The starting design was an antibody Fv, modelled against a helix-turn-helix type 11 domain-containing protein from Halobacteriales.

The target sequence, possibly a single domain of that protein: MPGRTPSTSTDDVLAIFEDNSDKCEPFTAPQIAKQLQTDIHRNTARNYLQDLESIGELRTKKVGSGRVWWRPCK

The starting Fv: VH: EVQLVQSGGGLVQPGRSLRLSCTASGFTFSDSDMSWVRQAPGKGLEWVGFIRYKNNDYTTEYAASVKGRFTISRDDSKSIAYLQMNSLKTEDTAVYYCTRILAAFDYWGQGTLVTVSS VL: DVVMTQSPLSLPVTPGEPASISCRSSQSLVTPGGYTLLDWYLQKPGQSPQLLIYLVSRRFSGVPDRFSGSGSGTDFTLKISRVEAEDVGVYYCMQTTYNYPYTFGPGTKVDIK

Computed backbone of the complex, before any changes:
Amino acid sequence: MPGRTPSTSTDDVLAIFEDNSDKCEPFTAPQIAKQLQTDIHRNTARNYLQDLESIGELRTKKVGSGRVWWRPCK
Amino acid sequence: EVQLVQSGGGLVQPGRSLRLSCTASGFTFSDSDMSWVRQAPGKGLEWVGFIRYKNNDYTTEYAASVKGRFTISRDDSKSIAYLQMNSLKTEDTAVYYCTRILAAFDYWGQGTLVTVSS
Amino acid sequence: DVVMTQSPLSLPVTPGEPASISCRSSQSLVTPGGYTLLDWYLQKPGQSPQLLIYLVSRRFSGVPDRFSGSGSGTDFTLKISRVEAEDVGVYYCMQTTYNYPYTFGPGTKVDIK
């Protein structure tokens, strides 16, 4: 599909949220990086999460000094 | 149905101020980013700026041509986005559109004409 | 700023025939996460702009399937497989990358011969 580079990184991030779609569970960038079981840095995970938020796939919120992302429940 | 209803335009002299309003309905306004786009008579579209919703701390960005003169704000309790235009110039004459951002500029207001002329 | 160009600027068409509009950007529109932030809008005479296509090729809700988008990097195309009278207006491409400002192409006026 035009407009998309290799899907293994952002598709893998979305899969983490889709496995918990019933709960709409929020995650931080470090939590996502840890779950991906790859050598990606938390800053790279944050970039993917920001892209997904910007295109409407995820929502985000600042919580204390950190930030969480979650999939819209409906 | 998503609706964006605009008001507040008119004829003003250079150097004066004007505030445009954009009243939203049919969606959760407080969960959406909002943007302003303008179109000078007979010309193309020019992005003016945006305001993020509360989860992104209401941050704003502006085109260089309006930065420092225009301020975008919002009142989530009234579902209204605002464009405050100060120090208006004749080159600010345009139809001003408000628009919702969700991945793209998916819904647009009807447009409000601002004419800046001495 | 990211400069957007379009070709042609004026496109006279005959209903029932295909139309194609080119859009080019002065730099890549690809984000760190691999998305390409290129949208298409139509402004019909006397109306506000309306979203047609986002993320290069995704049709917005209610947009007929005769509209399709393609491209990559800096080179993009909007196609109308069979132009209808209601398709007249000015078509704009737009980039929304994180390198502000957001910018539009100059527009392509599609009109009936």
């Amino acid at each position: 599909m035009p407009g998309r580079t290799p899907s293994t990184s952002t598709d893998d991030v979305l899969a983490i949220f889709e496995d918990n779609s019933d709960k709409c569970e929020p995650f931080t960038a470090p939590q996502i990086a840890k779950q991906l079981q790859t050598d990606i840095h938390r800053n790279t995970a944050r970039n993917y999460l920001q892209d997904l938020e910007s295109i409407g796939e995820l929502r985000t919120k600042k919580v204390g000094s950190g930030r969480v992302w979650w999939r819209p429940c409906k | 149905e998503v609706q964006l209803v605009q008001s507040g335009g008119g004829l003003v002299q250079p150097g004066r101020s004007l505030r445009l309003s954009c009243t939203a309905s049919g969606f959760t306004f407080s969960d959406s980013d909002m943007s302003w786009v303008r179109q000078a008579p007979g010309k193309g579209l020019e992005w003016v700026g945006f305001i993020r919703y509360k989860n992104n701390d209401y941050t704003t960005e502006y085109a260089a041509s309006v930065k420092g003169r225009f301020t975008i704000s919002r009142d989530d309790s009234k579902s209204i986005a605002y464009l405050q235009m100060n120090s208006l110039k004749t080159e600010d004459t345009a139809v001003y559109y408000c628009t919702r951002i969700l991945a793209a500029f998916d819904y647009w207001g009807q447009g409000t004409l601002v004419t800046v002329s001495s | 700023d990211v400069v957007m160009t379009q070709s042609p600027l004026s496109l006279p068409v005959t209903p029932g025939e295909p139309a194609s509009i080119s859009c080019r950007s002065s730099q890549s529109l690809v984000t760190p996460g691999g998305y390409t932030l290129l949208d298409w809008y139509l402004q019909k005479p006397g109306q506000s702009p309306q979203l047609l296509i986002y993320l290069v090729s995704r049709r917005f809700s209610g947009v007929p399937d005769r509209f399709s988008g393609s491209g990559s990097g800096t080179d993009f195309t909007l196609k109308i497989s069979r132009v209808e009278a209601e398709d007249v207006g000015v078509y704009y491409c737009m980039q929304t990358t994180y390198n502000y400002p957001y910018t539009f192409g100059p527009g392509t006026k599609v009109d009936i011969k």

Every structure and binding effect described here was computed, and none was measured. Binder residues carry VH or VL, with sequential numbering along each chain.

The Fv sat across a helix and its neighbouring strands. CDR-L1 gathered around target D51 on the helix, while VL Y35, VL L55 and VH A103 covered target I55. Over on the strands, CDR-H2 met target T60, K61 and R67, and CDR-H1 reached target R59.

## Mutant 1

We begin with VL Y35L, in CDR-L1, where the tyrosine lay against target T10, D51, L52 and I55. The mutation was predicted to be harmless, but without a gain the starting design remained the incumbent. Leucine still touched target D51 and I55, and its backbone hydrogen-bonded to D51, suggesting that the ring was dispensable. Elsewhere, VH R52 lost its salt bridge to target E53.

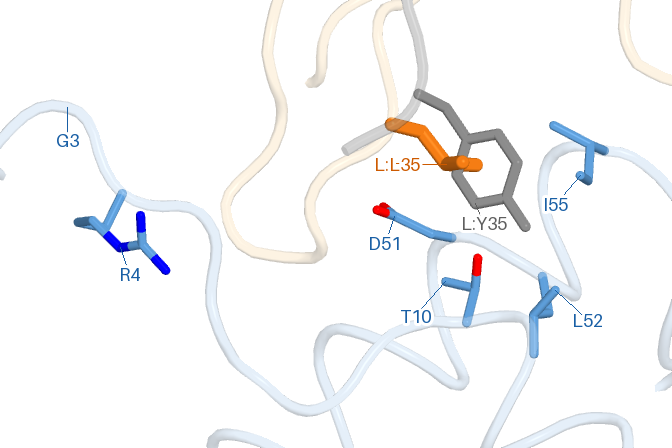
VL Y35L near target T10, D51 and I55, with the old side chain gray, the new one orange and target residues blue. In every panel, a dashed line is a polar contact in that particular model; the text counts only contacts that most of the models share.

## Mutant 2

VH D57S+A103D changed an aspartate paired with target R67 and an alanine resting on target I55. Predicted affinity fell. No reliable pose emerged, so losing a salt bridge and putting charge against isoleucine were only plausible causes.

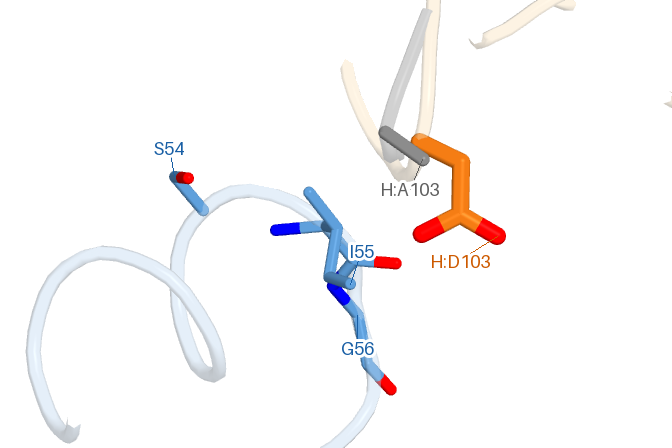
VH A103D, overlaid on the earlier pose, with target S54, I55 and G56.

## Mutant 3

Next came VH N55Y + VL T31Y. The asparagine had contacted target T60, K61 and R67, and the threonine had hydrogen-bonded to target D51. The pair ranked lower and could not be placed with confidence. Either ring may have been too bulky for a compact polar site.

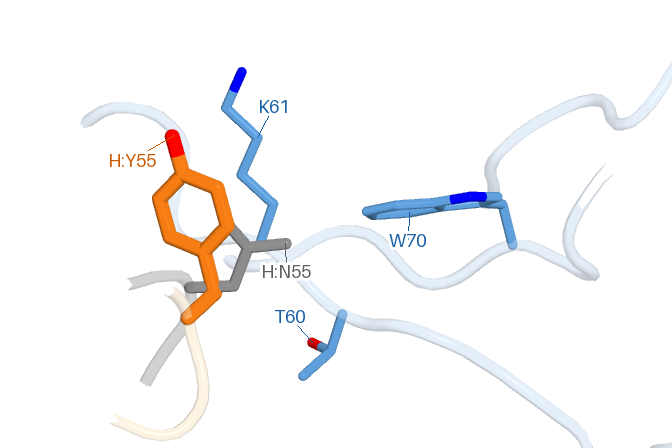
VH N55Y beside target T60, K61 and W70.

## Mutant 4

VL G33S added a side chain to a glycine whose backbone hydrogen-bonded to target D51. This was predicted to be harmful. The binding geometry was uncertain, but CDR-L1 may have needed glycine's small size or backbone freedom here.

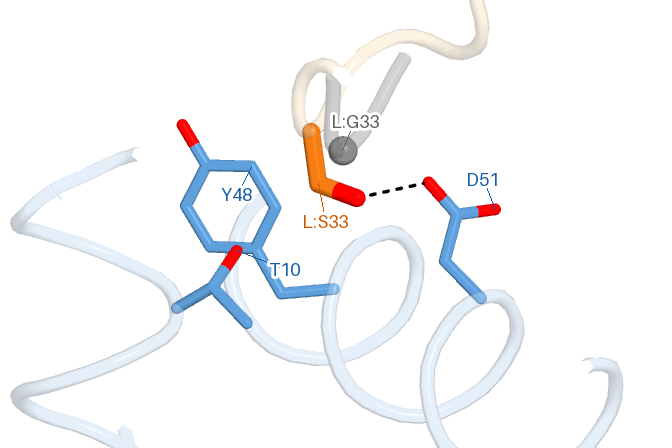
VL G33S with target T10, Y48 and D51.

## Mutant 5

What about a CDR-L1 residue with no lasting target contact? With VL T36D, predicted affinity was lower. There was no dependable pose, and the contacts offered no explanation.

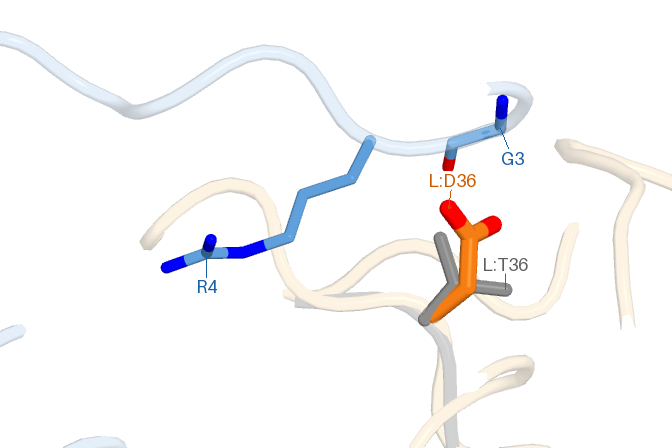
VL T36D near target G3 and R4.

## Mutant 6

In CDR-L2, VL L55F+S57D replaced a leucine lying against target I55 and a serine without a steady partner. The mutant ranked lower, and its placement was unresolved. Crowding by the ring or the added charge could have been responsible.

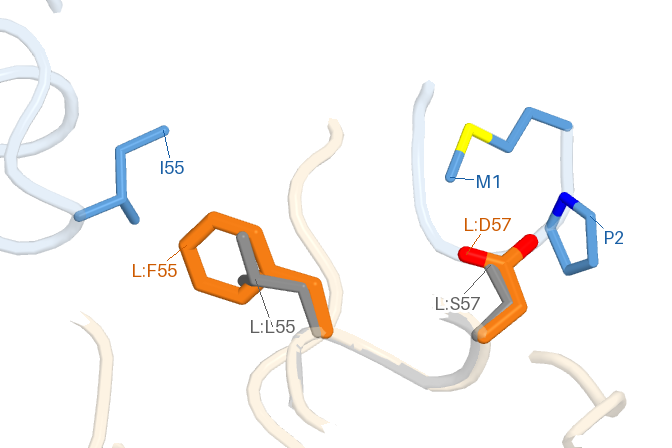
VL L55F+S57D, overlaid on the earlier pose, with target M1, P2 and I55.

## Mutant 7

Back in CDR-L1, VL P32Q+G34L altered a proline resting on target N47 and a glycine grazing target D51. Predicted affinity held about level, and the incumbent stayed. Glutamine kept the contact with target N47 and added a hydrogen bond, while leucine only brushed target D51. Notice that an extra hydrogen bond did not guarantee progress.

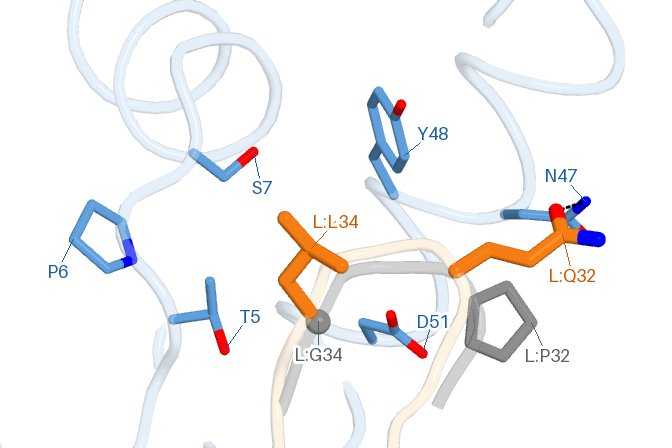
VL P32Q+G34L with target N47, Y48 and D51.

## Mutant 8

VL Y35K put lysine in place of the tyrosine covering target T10, D51, L52 and I55. Predicted affinity dropped, and no trustworthy pose remained. Since leucine had been tolerated, this position probably preferred a hydrophobic side chain, despite the nearby aspartate.

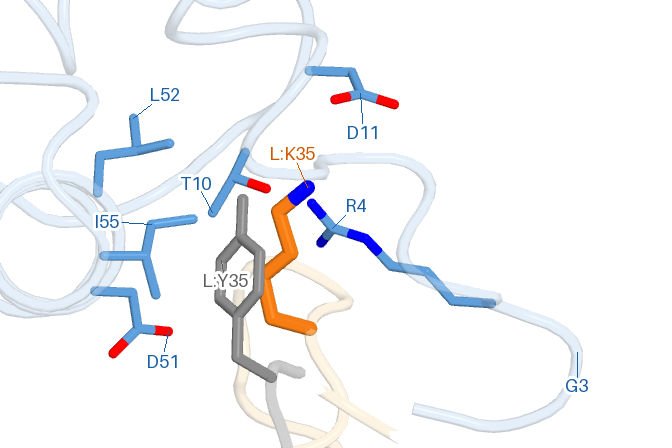
VL Y35K among target T10, D51, L52 and I55.

## Mutant 9

VH N55R + VL P32K placed positive charges where asparagine had met target T60, K61 and R67, and proline had met target N47. The combination was predicted to be harmful. Repulsion from target K61 and R67 was conceivable, but with an uncertain pose and paired mutations, neither could be singled out.

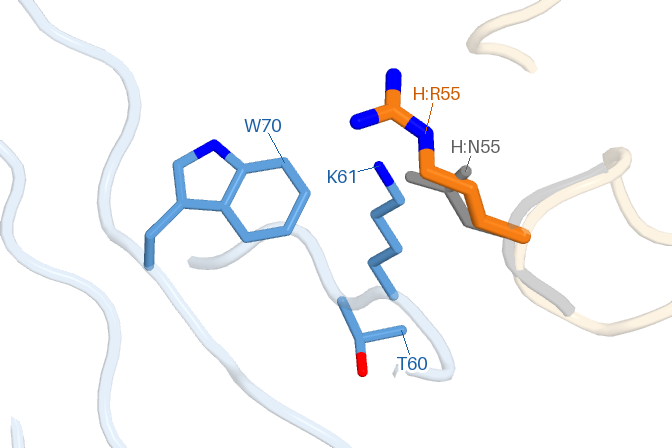
VH N55R beside target T60, K61 and W70.

## Mutant 10

VH I101R + VL Y35L changed a CDR-H3 isoleucine with no steady contact, along with the tyrosine over target D51 and I55. This mutant ranked higher and became the incumbent.

Leucine sat as in mutant 1, and arginine just reached target S54. The backbone hydrogen bond to target D51 moved from VL G33 to VL G34, while VH N55 and VH D57 lost their bonds to target R67. Because the leucine alone had been neutral, the arginine likely made the difference, though its light contact hardly explained how.

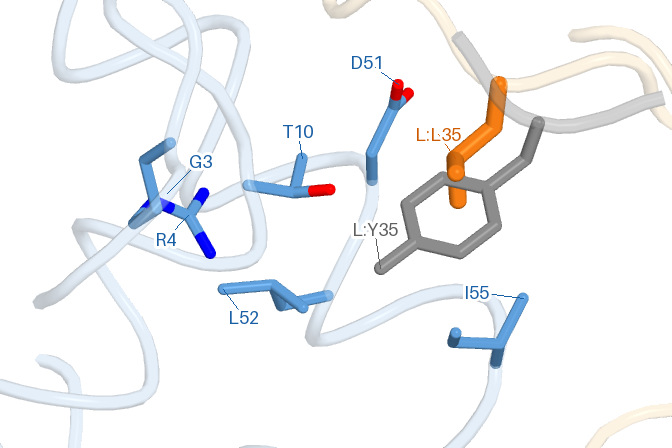
VL Y35L with target T10, D51, L52 and I55.

## Mutant 11

On that new background, VH D31Q removed the CDR-H1 charge that formed a salt bridge with target R59. The ranking was essentially unchanged, and the mutation was not kept. Glutamine hydrogen-bonded to the same arginine, apparently an adequate substitute.

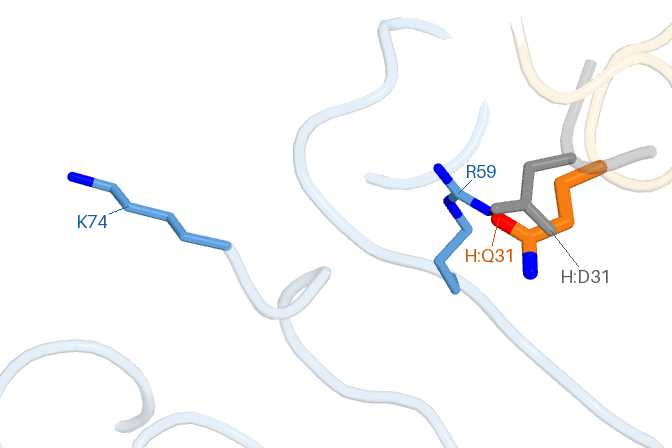
VH D31Q near target R59 and K74.

## Mutant 12

VH N56Y enlarged a CDR-H2 asparagine that hydrogen-bonded to target E53 and R67. Predicted affinity fell. Tyrosine kept the bond to target E53 and lay against E53, T60 and R67, while VH Y53, VH N55 and VH L102 also gained contacts. Perhaps the lost hydrogen bond to target R67 outweighed those additions.

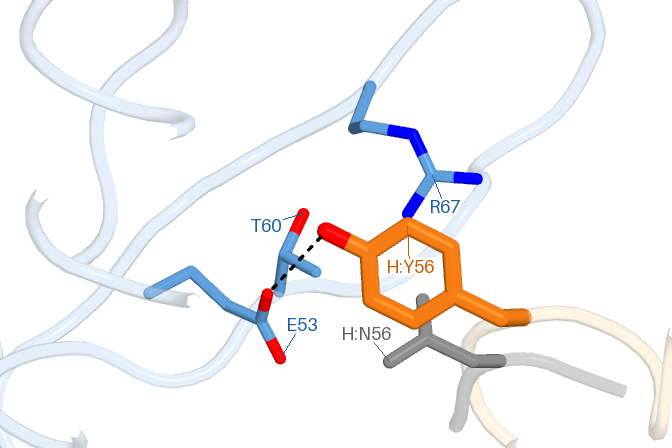
VH N56Y with target E53, T60 and R67.

## Mutant 13

VH L102G removed a CDR-H3 side chain that skimmed target S54, I55 and G56. Predicted affinity rose, giving a new incumbent. Glycine skimmed the same residues, so the contacts did not account for the gain. It may have relieved crowding or loop strain.

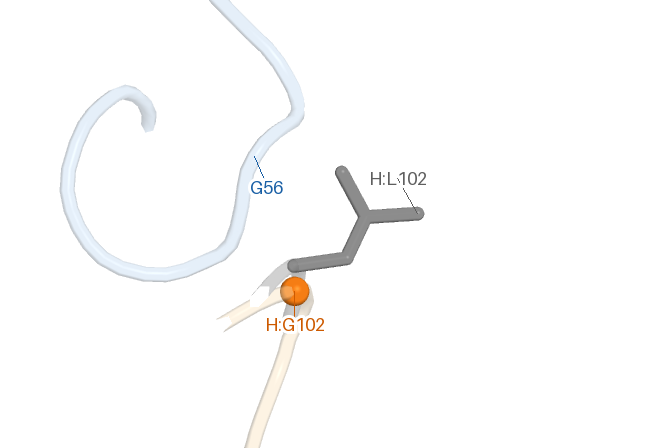
VH L102G beside target G56.

## Mutant 14

VL G33L revisited the glycine that now lightly touched target T10, N47, Y48 and D51. The mutant ranked far lower, with no convincing bound arrangement. Together with the serine result, this suggested a turn with little tolerance for a side chain.

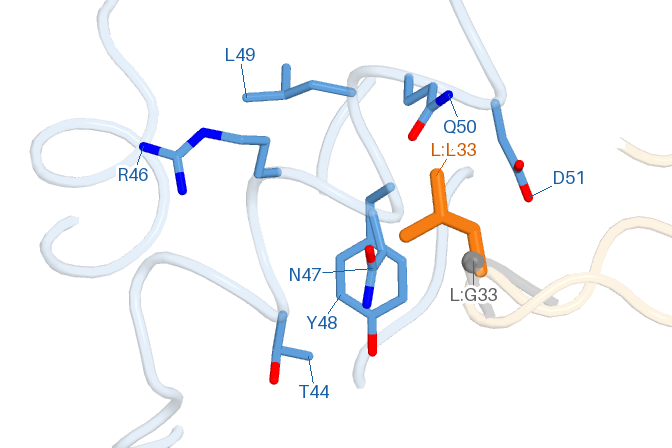
VL G33L, overlaid on the earlier pose, with target N47, Y48 and D51.

## Mutant 15

VH Y53H + VL L55G shrank a tyrosine grazing target E53, R59 and T60, and the leucine against target I55. Predicted affinity was much lower. Histidine brushed only target E53 and T60, and glycine had no stable contact, although VL G33 regained its bond to target D51. Uncovering target I55 could have been costly, but the histidine may also have contributed.

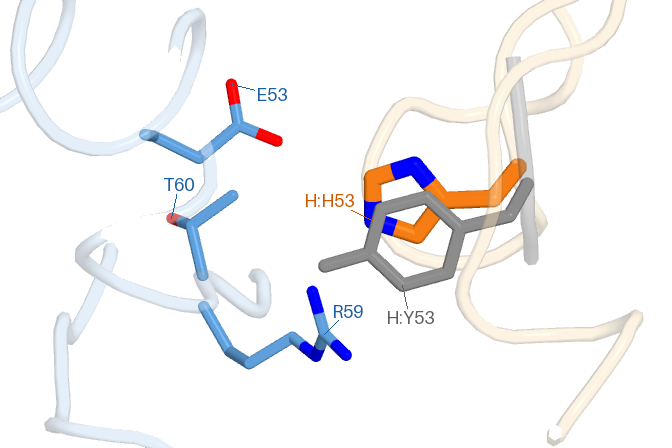
VH Y53H with target E53, R59 and T60.

## Mutant 16

VH D31W+N55D replaced the aspartate paired with target R59 and the asparagine contacting target T60, K61 and R67. Predicted affinity rose sharply, and both mutations were kept.

Tryptophan lay against target P72 and K74, with its backbone bonded to target R59. Aspartate settled against target K61 and W70. VH Y53 gained hydrogen bonds to target E53 and the T60 backbone and leaned on target R59, while VH N56 lost its bond to target E53. Added buried surface and an acid beside a lysine may both have helped, but their shares could not be separated.

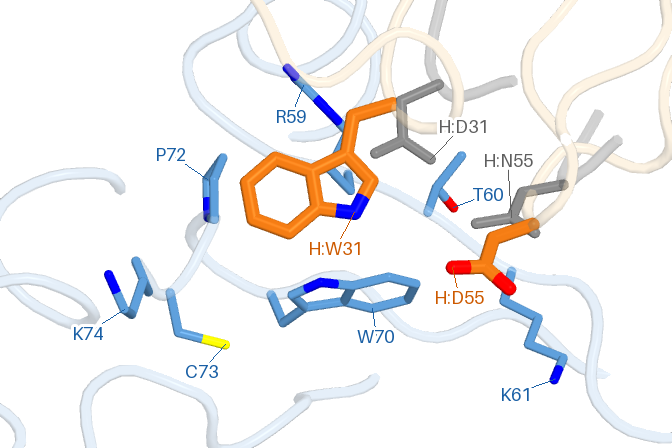
VH D31W+N55D with target R59, K61, W70, P72 and K74.

## What the predictions favored

The best design overall was mutant 16, carrying VH D31W+N55D+I101R+L102G and VL Y35L. It ranked far higher than the start, with a confidently modelled interface.

Its sequence: VH: EVQLVQSGGGLVQPGRSLRLSCTASGFTFSWSDMSWVRQAPGKGLEWVGFIRYKDNDYTTEYAASVKGRFTISRDDSKSIAYLQMNSLKTEDTAVYYCTRRGAAFDYWGQGTLVTVSS VL: DVVMTQSPLSLPVTPGEPASISCRSSQSLVTPGGLTLLDWYLQKPGQSPQLLIYLVSRRFSGVPDRFSGSGSGTDFTLKISRVEAEDVGVYYCMQTTYNYPYTFGPGTKVDIK

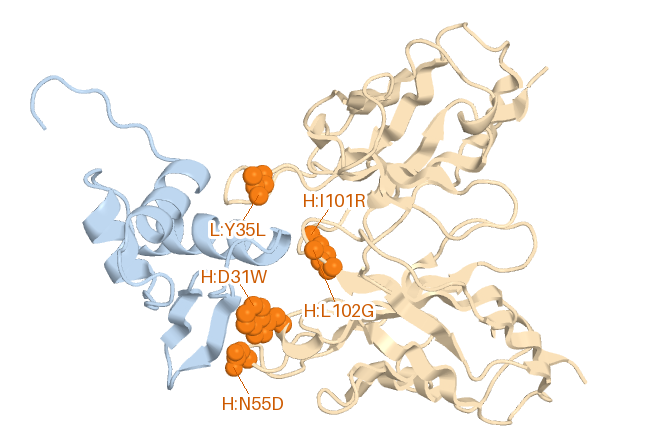
The whole final complex, with the target pale blue, the binder pale orange and side chains that differ from the start as orange spheres.

So what did this target want? On the helix, the predictions favored hydrogen bonds around target D51, supplied by VL T31, VL Y98 and the CDR-L1 backbone, with glycine retained at VL 33. They also favored hydrophobic cover for target I55 from VL 35 and VL 55. In CDR-H3, they preferred glycine at VH 102 beside arginine at VH 101, which in the final model bonded to the backbone of target S54.

Toward the strands, they favored tryptophan at VH 31 together with aspartate at VH 55, alongside VH Y53 bonding to target E53 and a compact asparagine at VH 56 bonding to target R67.

The changes to avoid, on these predictions, were serine or leucine at VL 33, lysine at VL 35, aspartate at VL 36 and tyrosine at VH 56. Bulky residues at VH 55, an acid at VH 103 and replacements for VL L55 also looked unfavorable, although each was tried only with another mutation.